An antibody facing this site on a PAS domain-containing protein from Methanoplanus has a mixed chemical problem. A helical stretch and its neighbouring loops interleave charged and greasy side chains, so covering the nonpolar surface risks burying charges without partners. The binding effects described here are inferred by computation, as are the structures, and none has been observed experimentally.

Target sequence: MDFLRKKNDQSRLYRFAFHYSPVGICIISHPDFEILEINRSFTEMVCSGADVKGKLFSSVWEKTKERDILMTGIVRNGVFGWERLKLKGPEDSGSVYLVHGVMFDDSYIMISVKIPEET

Starting antibody Fv: VH: EVKLEESGAELVRPGASVTLSCAASGYTFTSYYMHWVKQPPVGGLEWIGTLDPKNGETAYNQNFKGRATLTADKSSSTAYMELRSLTSEDSAVYYCTRDIFKRNSSGFKYDKDYWGQGTSVTVSS VL: DIQMTQSPSSLSASLGGKVTITCQSSQDILGPIGWYQHKPGKGPRLLIHYADTLEPDIPSRFSGSGSGRDYSFSISNLEPEDTATYYCLQFYSRLWTFGAGTKLELK

Computed backbone of the complex, before any changes:
């Protein structure tokens, strides 16, 4: 059916754009902070390839003051970044990321991440 | 010296509109959200809404949506609140207050609390 | 829409005593909560921001604590000028929410 093919093709293009982005992207719920969508770049940069979809965002970056600054900044302003933040994964002492965030519908937060190029 | 100077007391009739002003000085006007707060004669403080003075974006308490309009004039560093369709329940003191965090800051840089002196609005027939 | 449930609605206490007021948010607010003092004929005055940080010129007998959804505010060594209504405010969101207030009277 032509309508179903168009919907399927459009969905495939959005998934392609999402996963082939050189920027790491993670979408989480607010206020529960559940990971709803995560692209390949984010998984490789931040999660060492681990599949964390459906888990709490603390499985990616532990609750720290810098993570709370990021999340509060997004909620208060609707947008945060780009900023350099040291964010702690579950098995490390923290890494510096270049981070951007945006909120939409008061229910979704999109986190974008790059590895800083300096030094 | 940060100052928020509000307009003078208003006596208005039911069904009228009023526009209150809040002139800011001593800081960069576009760097902080501006909030408006109602102090009724009986009851607690009630948040009305917030204005982003840089781009004009607003958000409102549901109780005031459709009746309140927040605006700003960057050239005079003045915030305005228009209240429409006034009733006796709108008789109150109205404050402007600056957000304690900078707009678009990386978070918890505290800044001092600043309030206008309040504008009394009396709605009577 | 973040709701702030403040308790109690009123308190009566003795000079030199201690009182505690609580606020519970409908969701985790990560610490951006303020405690305000409001006296008749005067504008509100911020005493504590970010749950536990005293404002300049505020006596150390005022204190705050809490995290997540549960926050407390205390006044020790109560003095006559502490007669006021106290409010919590969440400013985690720019859609602010005041608690309903606690009227404190001294005996």
């Amino acid at each position: 059916m032509d309508f179903l093919r168009k919907k399927n093709d459009q969905s495939r293009l959005y998934r392609f754009a999402f996963h082939y982005s050189p920027v790491g992207i993670c979408i989480i719920s607010h206020p529960d902070f559940e990971i709803l969508e995560i692209n390949r770049s984010f998984t490789e940069m931040v999660c060492s390839g681990a599949d964390v979809k459906g888990k709490l965002f603390s499985s990616v970056w532990e609750k720290t003051k810098e993570r709370d600054i990021l999340m509060t900044g997004i909620v208060r302003n609707g947008v945060f970044g780009w900023e350099r933040l040291k964010l702690k994964g579950p098995e490390d002492s923290g890494s510096v990321y270049l981070v951007h965030g945006v909120m939409f519908d008061d229910s979704y937060i999109m986190i974008s991440v790059k590895i800083p190029e300096e030094t | 010296e940060v100052k928020l100077e509000e307009s003078g007391a208003e006596l208005v009739r039911p069904g009228a509109s009023v526009t209150l002003s809040c002139a800011a000085s001593g800081y960069t006007f576009t760097s902080y959200y501006m909030h408006w707060v109602k102090q009724p004669p009986v009851g607690g403080l009630e948040w009305i809404g917030t204005l982003d003075p840089k781009n004009g974006e607003t958000a409102y308490n549901q109780n005031f949506k459709g009746r309140a309009t927040l605006t700003a004039d960057k050239s005079s560093s003045t915030a305005y609140m228009e209240l429409r369709s006034l009733t006796s329940e709108d008789s109150a003191v109205y404050y402007c207050t600056r957000d304690i965090f900078k707009r678009n800051s990386s978070g918890f840089k505290y800044d001092k609390d600043y309030w206008g002196q309040g504008t009394s609005v009396t709605v009577s027939s | 829409d973040i709701q702030m449930t403040q308790s109690p609605s009123s308190l009566s206490a003795s000079l030199g005593g201690k009182v505690t007021i609580t606020c519970q948010s409908s969701q985790d607010i990560l610490g951006p909560i303020g405690w305000y003092q409001h006296k008749p004929g005067k504008g509100p005055r911020l005493l504590i921001h970010y749950a536990d940080t005293l404002e300049p010129d505020i006596p150390s007998r005022f204190s705050g604590s809490g995290s997540g959804r549960d926050y407390s505010f205390s006044i020790s060594n109560l003095e006559p000028e502490d007669t006021a209504t106290y409010y919590c405010l969440q400013f985690y969101s720019r859609l602010w929410t005041f608690g309903a207030g606690t009227k404190l009277e001294l005996k």

Numbering runs sequentially along each chain, without an antibody numbering scheme. Binder residues are marked VH or VL, and unmarked residues belong to the target. Each variant is built on, and compared with, the best design so far.

## VH F108Q

Problem: Does VH F108Q, in CDR-H3, hurt binding?

Solution: No, predicted binding is essentially unchanged. The phenylalanine rests against target I69 and T72, while glutamine only grazes I69 and L85. A neutral polar side chain seems tolerable here, but the substitution is not kept.

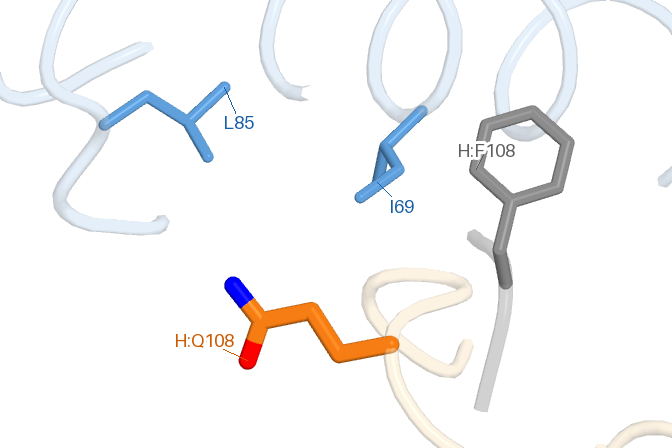
VH F108Q near target I69 and L85, with the old binder laid onto the new pose; close-ups show old side chains gray, new ones orange and target residues blue. Here and below, any dashes link polar atoms that lie close in one sampled model; the text counts only contacts that most of the models share.

## VH N104S

Problem: Would VH N104S, in CDR-H3, hurt how this binder sticks?

Solution: No, likely no real effect. A backbone hydrogen bond to target N77 disappears, and VH F108 leaves I69, but VH S106 gains hydrogen bonds to G81 and E83. These changes may cancel out. VH N104 stays.

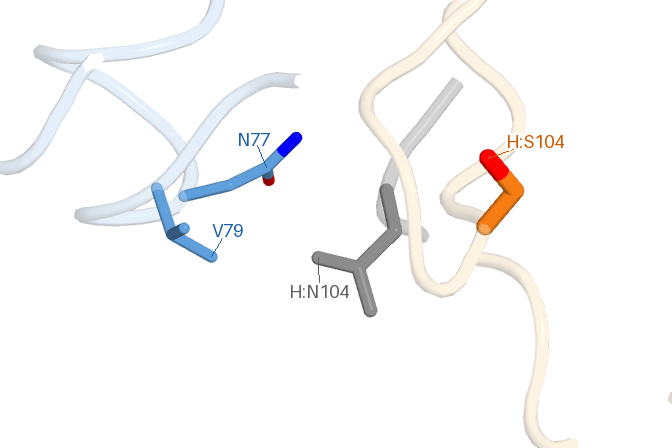
VH N104S with target N77 and V79.

## VL F91L

Problem: What consequence does VL F91L, in CDR-L3, have for binding?

Solution: Predicted binding becomes stronger. Both residues hydrogen-bond to target R76 through the backbone, so the contacts do not explain the gain. Perhaps the smaller leucine fits better within the antibody. VL F91L is carried forward.

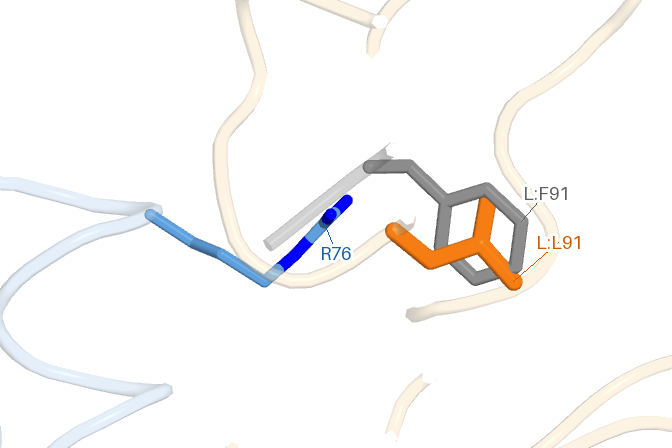
VL F91L with target R76.

## VH K54E and VL G31S

Problem: Do VH K54E in CDR-H2 and VL G31S in CDR-L1 together make a weaker binder?

Solution: No, a stronger one is predicted. Neither position touches the target steadily before or after, although VH S106 now leans against E83. Altered charge or a less flexible loop could contribute, but neither substitution can be credited alone. Both are carried forward.

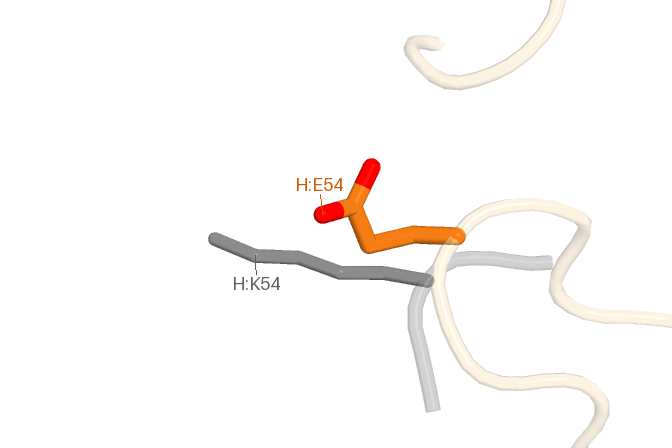
VH K54E, with no target residue close enough to draw.

## VH Y33N

Problem: Does VH Y33N, in CDR-H1, hurt binding?

Solution: Yes, it is predicted to hurt. Tyrosine brushes target R76 and N77, whereas the shorter asparagine makes no lasting contact. VH S106 also loses E83, and new bonds from VL D52 and VL T53 to K65 apparently fail to compensate. The ring may help position the neighbouring loops, and it stays.

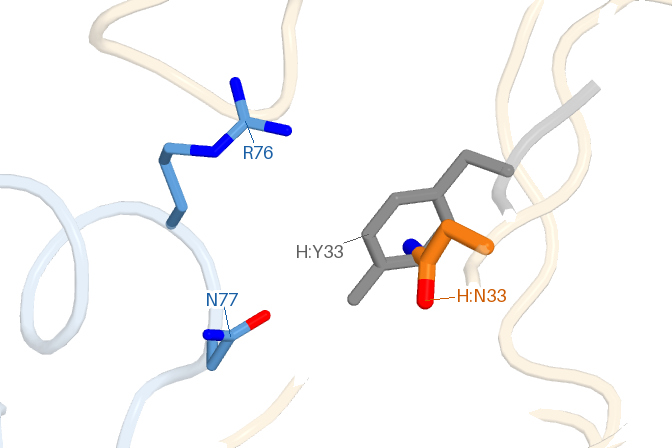
VH Y33N with target R76 and N77.

## VH Y33R and VL R94F

Problem: Would VH Y33R, together with VL R94F in CDR-L3, hurt how this binder sticks?

Solution: Yes, binding is expected to suffer. VH R33 loses the tyrosine's light touch on target R76 and N77. VL F94 still lies against R76 but cannot make arginine's hydrogen bond to its backbone. Again VL D52 gains K65 while VH S106 loses E83. The echo of VH Y33N casts suspicion on losing the tyrosine, though the two effects cannot be separated. Neither substitution is kept.

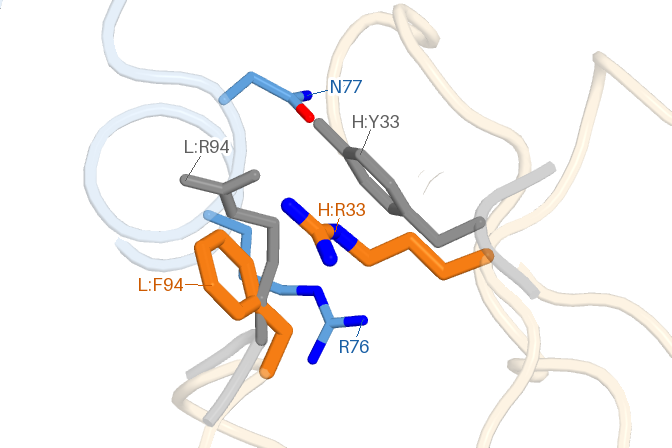
VH Y33R and VL R94F with target R76 and N77.

## VH I100L

Problem: What consequence does VH I100L, in CDR-H3, have for binding?

Solution: Essentially none is predicted. These similarly sized hydrophobic residues both lack steady target contact, so there is little at the interface to change. Isoleucine stays.

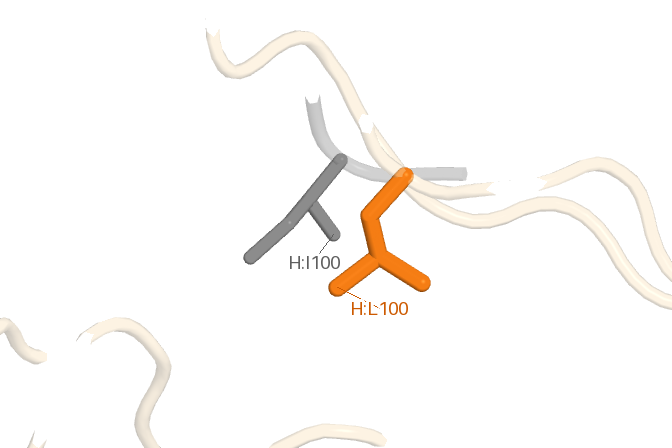
VH I100L, with no target residue close enough to draw.

## VH F108E

Problem: Does VH F108E make this a weaker binder?

Solution: Yes, weaker in the prediction. Phenylalanine's packing against target I69 dwindles to a glancing touch, and VH S106 gains contact with F80 but loses its hydrogen bond to E83. Since the similarly shaped glutamine is tolerated in the starting design, the likely cost is placing a charge beside a hydrophobic patch. Phenylalanine stays.

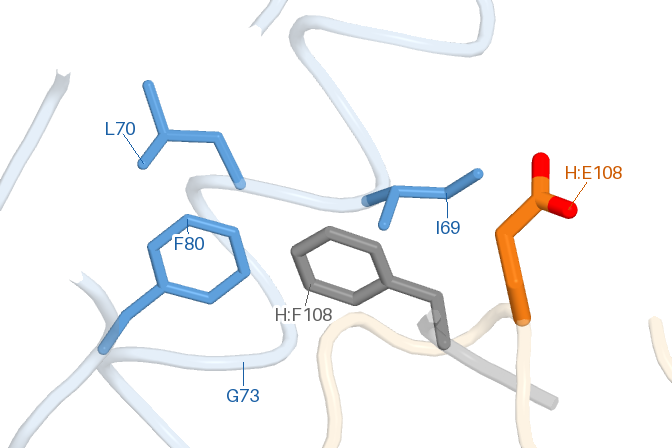
VH F108E with target I69, L70, G73 and F80.

## VL Y92P

Problem: Does VL Y92P, in CDR-L3, hurt binding?

Solution: Yes, predicted binding is far worse. Tyrosine hydrogen-bonds to target H30 and nestles against H30, T72 and V75; with proline, the binder cannot be placed reliably. Proline removes both ring and hydroxyl and restricts the backbone, any of which could matter. Tyrosine stays.

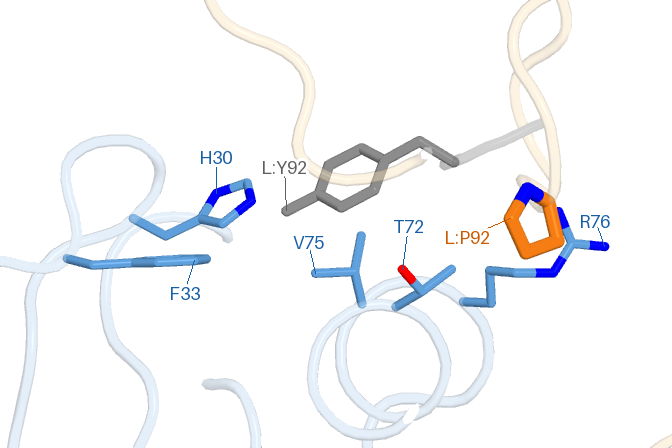
VL Y92P laid onto the earlier design's pose, with target H30, F33, T72, V75 and R76.

## VL P32I

Problem: Would VL P32I, in CDR-L1, hurt how this binder sticks?

Solution: No, it should help greatly. Proline contacts target T72, while isoleucine spans both D68 and T72. Along the same loop, VL D28 gains contact with F33, VL L30 with M71, and VL S31 hydrogen-bonds to K63. VH S106 loses packing against E83, as does VL Y50 against I69. A larger hydrophobic side chain and a freer backbone plausibly let CDR-L1 settle onto the target. VL P32I is carried forward.

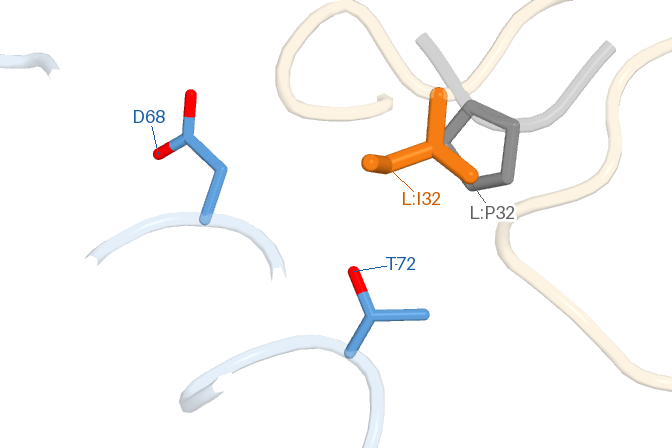
VL P32I with target D68 and T72.

## VH S106N

Problem: What consequence does VH S106N, in CDR-H3, have for binding?

Solution: Predicted binding stays about the same. Serine makes a backbone-to-backbone hydrogen bond with target G81 and also bonds to E83, while asparagine merely skims E83. Those bonds may add little over the ones water would supply. Serine stays.

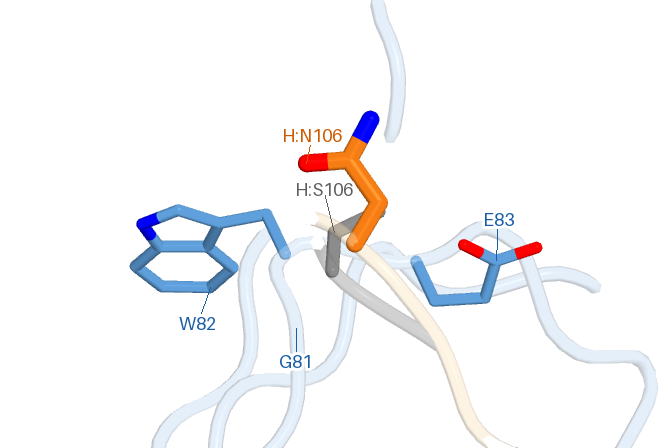
VH S106N with target G81, W82 and E83.

## VH D99W

Problem: Does VH D99W, in CDR-H3, make this a weaker binder?

Solution: Yes, far weaker by prediction. Aspartate forms a salt bridge with target R76, and with tryptophan no trustworthy binding arrangement emerges. The arginine loses its counter-charge, and the bulky ring may also crowd the site. Aspartate stays.

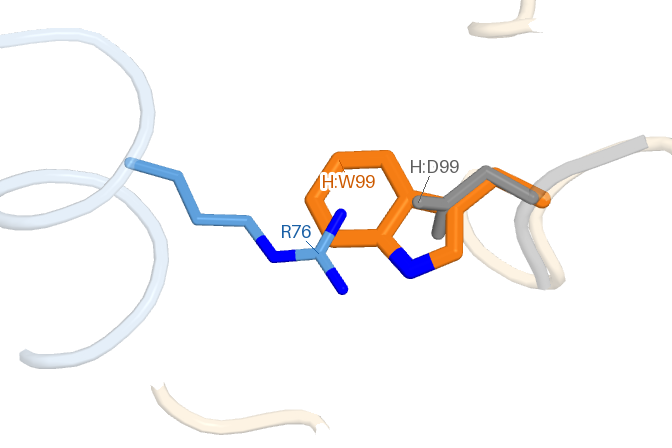
VH D99W laid onto the earlier design's pose, with target R76.

## VH F101L

Problem: Does VH F101L, in CDR-H3, hurt binding?

Solution: No, modelled binding hardly changes. Leucine lies against target R76 as phenylalanine does, suggesting that hydrophobic cover suffices without an aromatic ring. VH Y33 gains packing against R76, while VH F108 loses T72 and VL Y92 loses a backbone hydrogen bond to R76. The substitution is not kept.

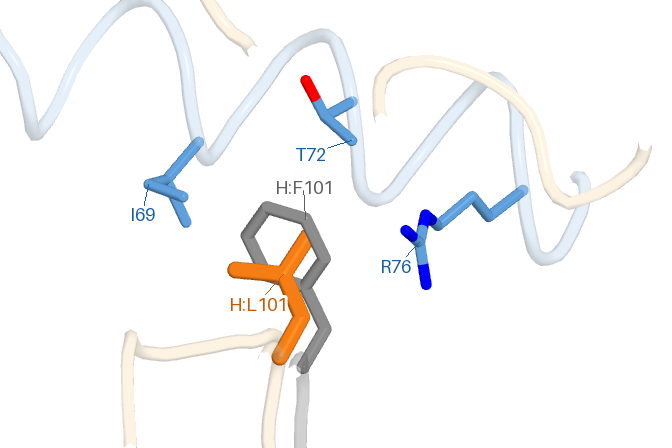
VH F101L with target I69, T72 and R76.

## VL R94S

Problem: Would VL R94S hurt how this binder sticks?

Solution: No, likely no real effect. In the best design so far, this arginine only brushes target R76, and serine does the same. The long, charged side chain appears dispensable in this setting, but the substitution is not kept.

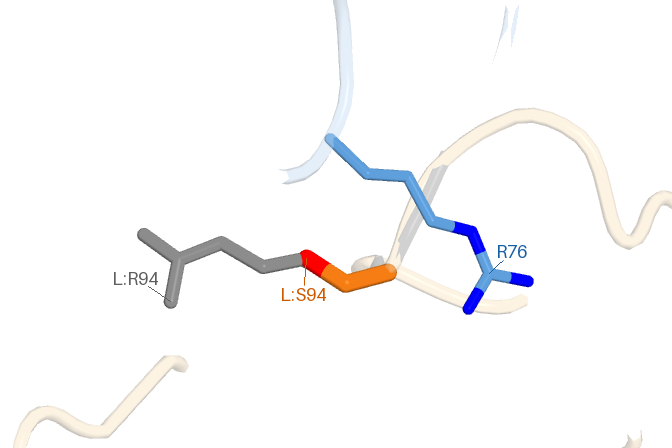
VL R94S with target R76.

## VH G107T and VL Y50M

Problem: What consequence do VH G107T in CDR-H3 and VL Y50M in CDR-L2 have for binding?

Solution: Predicted binding becomes much weaker. Threonine hydrogen-bonds to target E83, which glycine only grazes. Methionine still touches D68 but loses tyrosine's packing against K65 and its hydrogen bonds to D68 and the backbone of T64 and K65. Other contacts shift, and VH Y33 loses its bond to N77. The missing tyrosine network is a plausible cause, but replacing glycine could also strain CDR-H3. Neither substitution is kept.

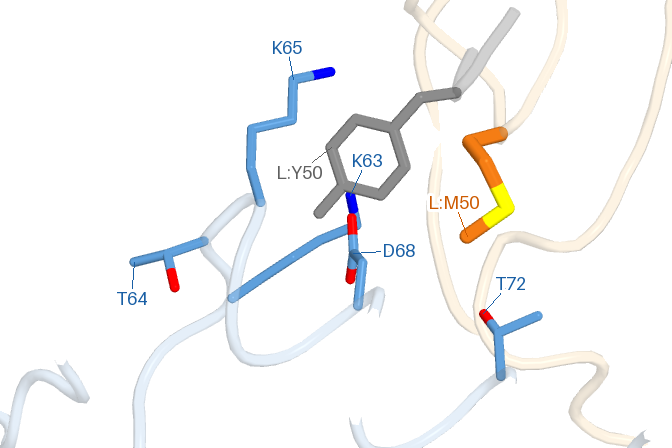
VL Y50M with target K63, T64, K65, D68 and T72.

## VH S106R

Problem: Does VH S106R make this a weaker binder?

Solution: No, predicted binding is about the same. Serine's bonds to target G81 and E83 give way to faint contact with F80 and E83, with no salt bridge despite the opposite charges. As with asparagine, the position seems forgiving. Serine stays.

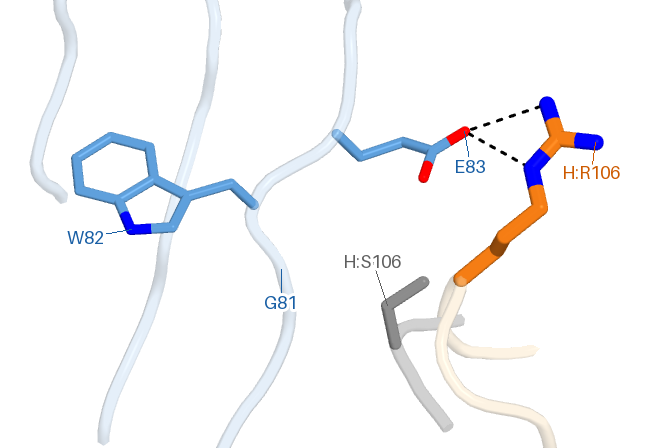
VH S106R with target G81, W82 and E83.

## What the target asks of a binder

The best design overall carries VH K54E with VL G31S, P32I and F91L. It has a confidently modelled interface and is predicted to bind far better than the start.

Final design: VH: EVKLEESGAELVRPGASVTLSCAASGYTFTSYYMHWVKQPPVGGLEWIGTLDPENGETAYNQNFKGRATLTADKSSSTAYMELRSLTSEDSAVYYCTRDIFKRNSSGFKYDKDYWGQGTSVTVSS VL: DIQMTQSPSSLSASLGGKVTITCQSSQDILSIIGWYQHKPGKGPRLLIHYADTLEPDIPSRFSGSGSGRDYSFSISNLEPEDTATYYCLQLYSRLWTFGAGTKLELK

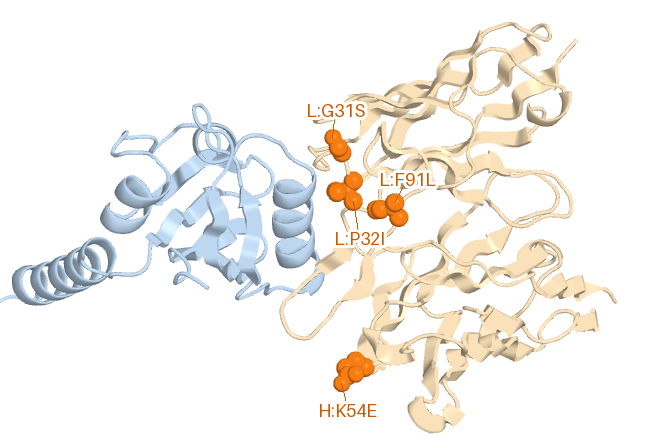
The final complex, with the target pale blue, the binder pale orange and side chains that differ from the start as orange spheres.

The predictions favor surrounding target R76 with an acidic partner at VH 99 and hydrophobic cover at VH 101, with tyrosine at VH 33 bonding to neighbouring N77. Along the helix, they favor isoleucine over proline at VL 32, against D68 and T72, and an uncharged residue at VH 108, near I69. Tyrosine suits VL 92, where it packs against T72 and V75 and bonds to H30, and probably VL 50, where it bonds around T64, K65 and D68.

Leucine is preferred to phenylalanine at VL 91, while VH E54 and VL S31 are supported only as a pair. VH 100, 104 and 106 and VL 94 tolerate the single substitutions tried. The predictions warn against tryptophan at VH 99, proline at VL 92, glutamate at VH 108, replacing VH Y33 with asparagine, and combining VH G107T with VL Y50M.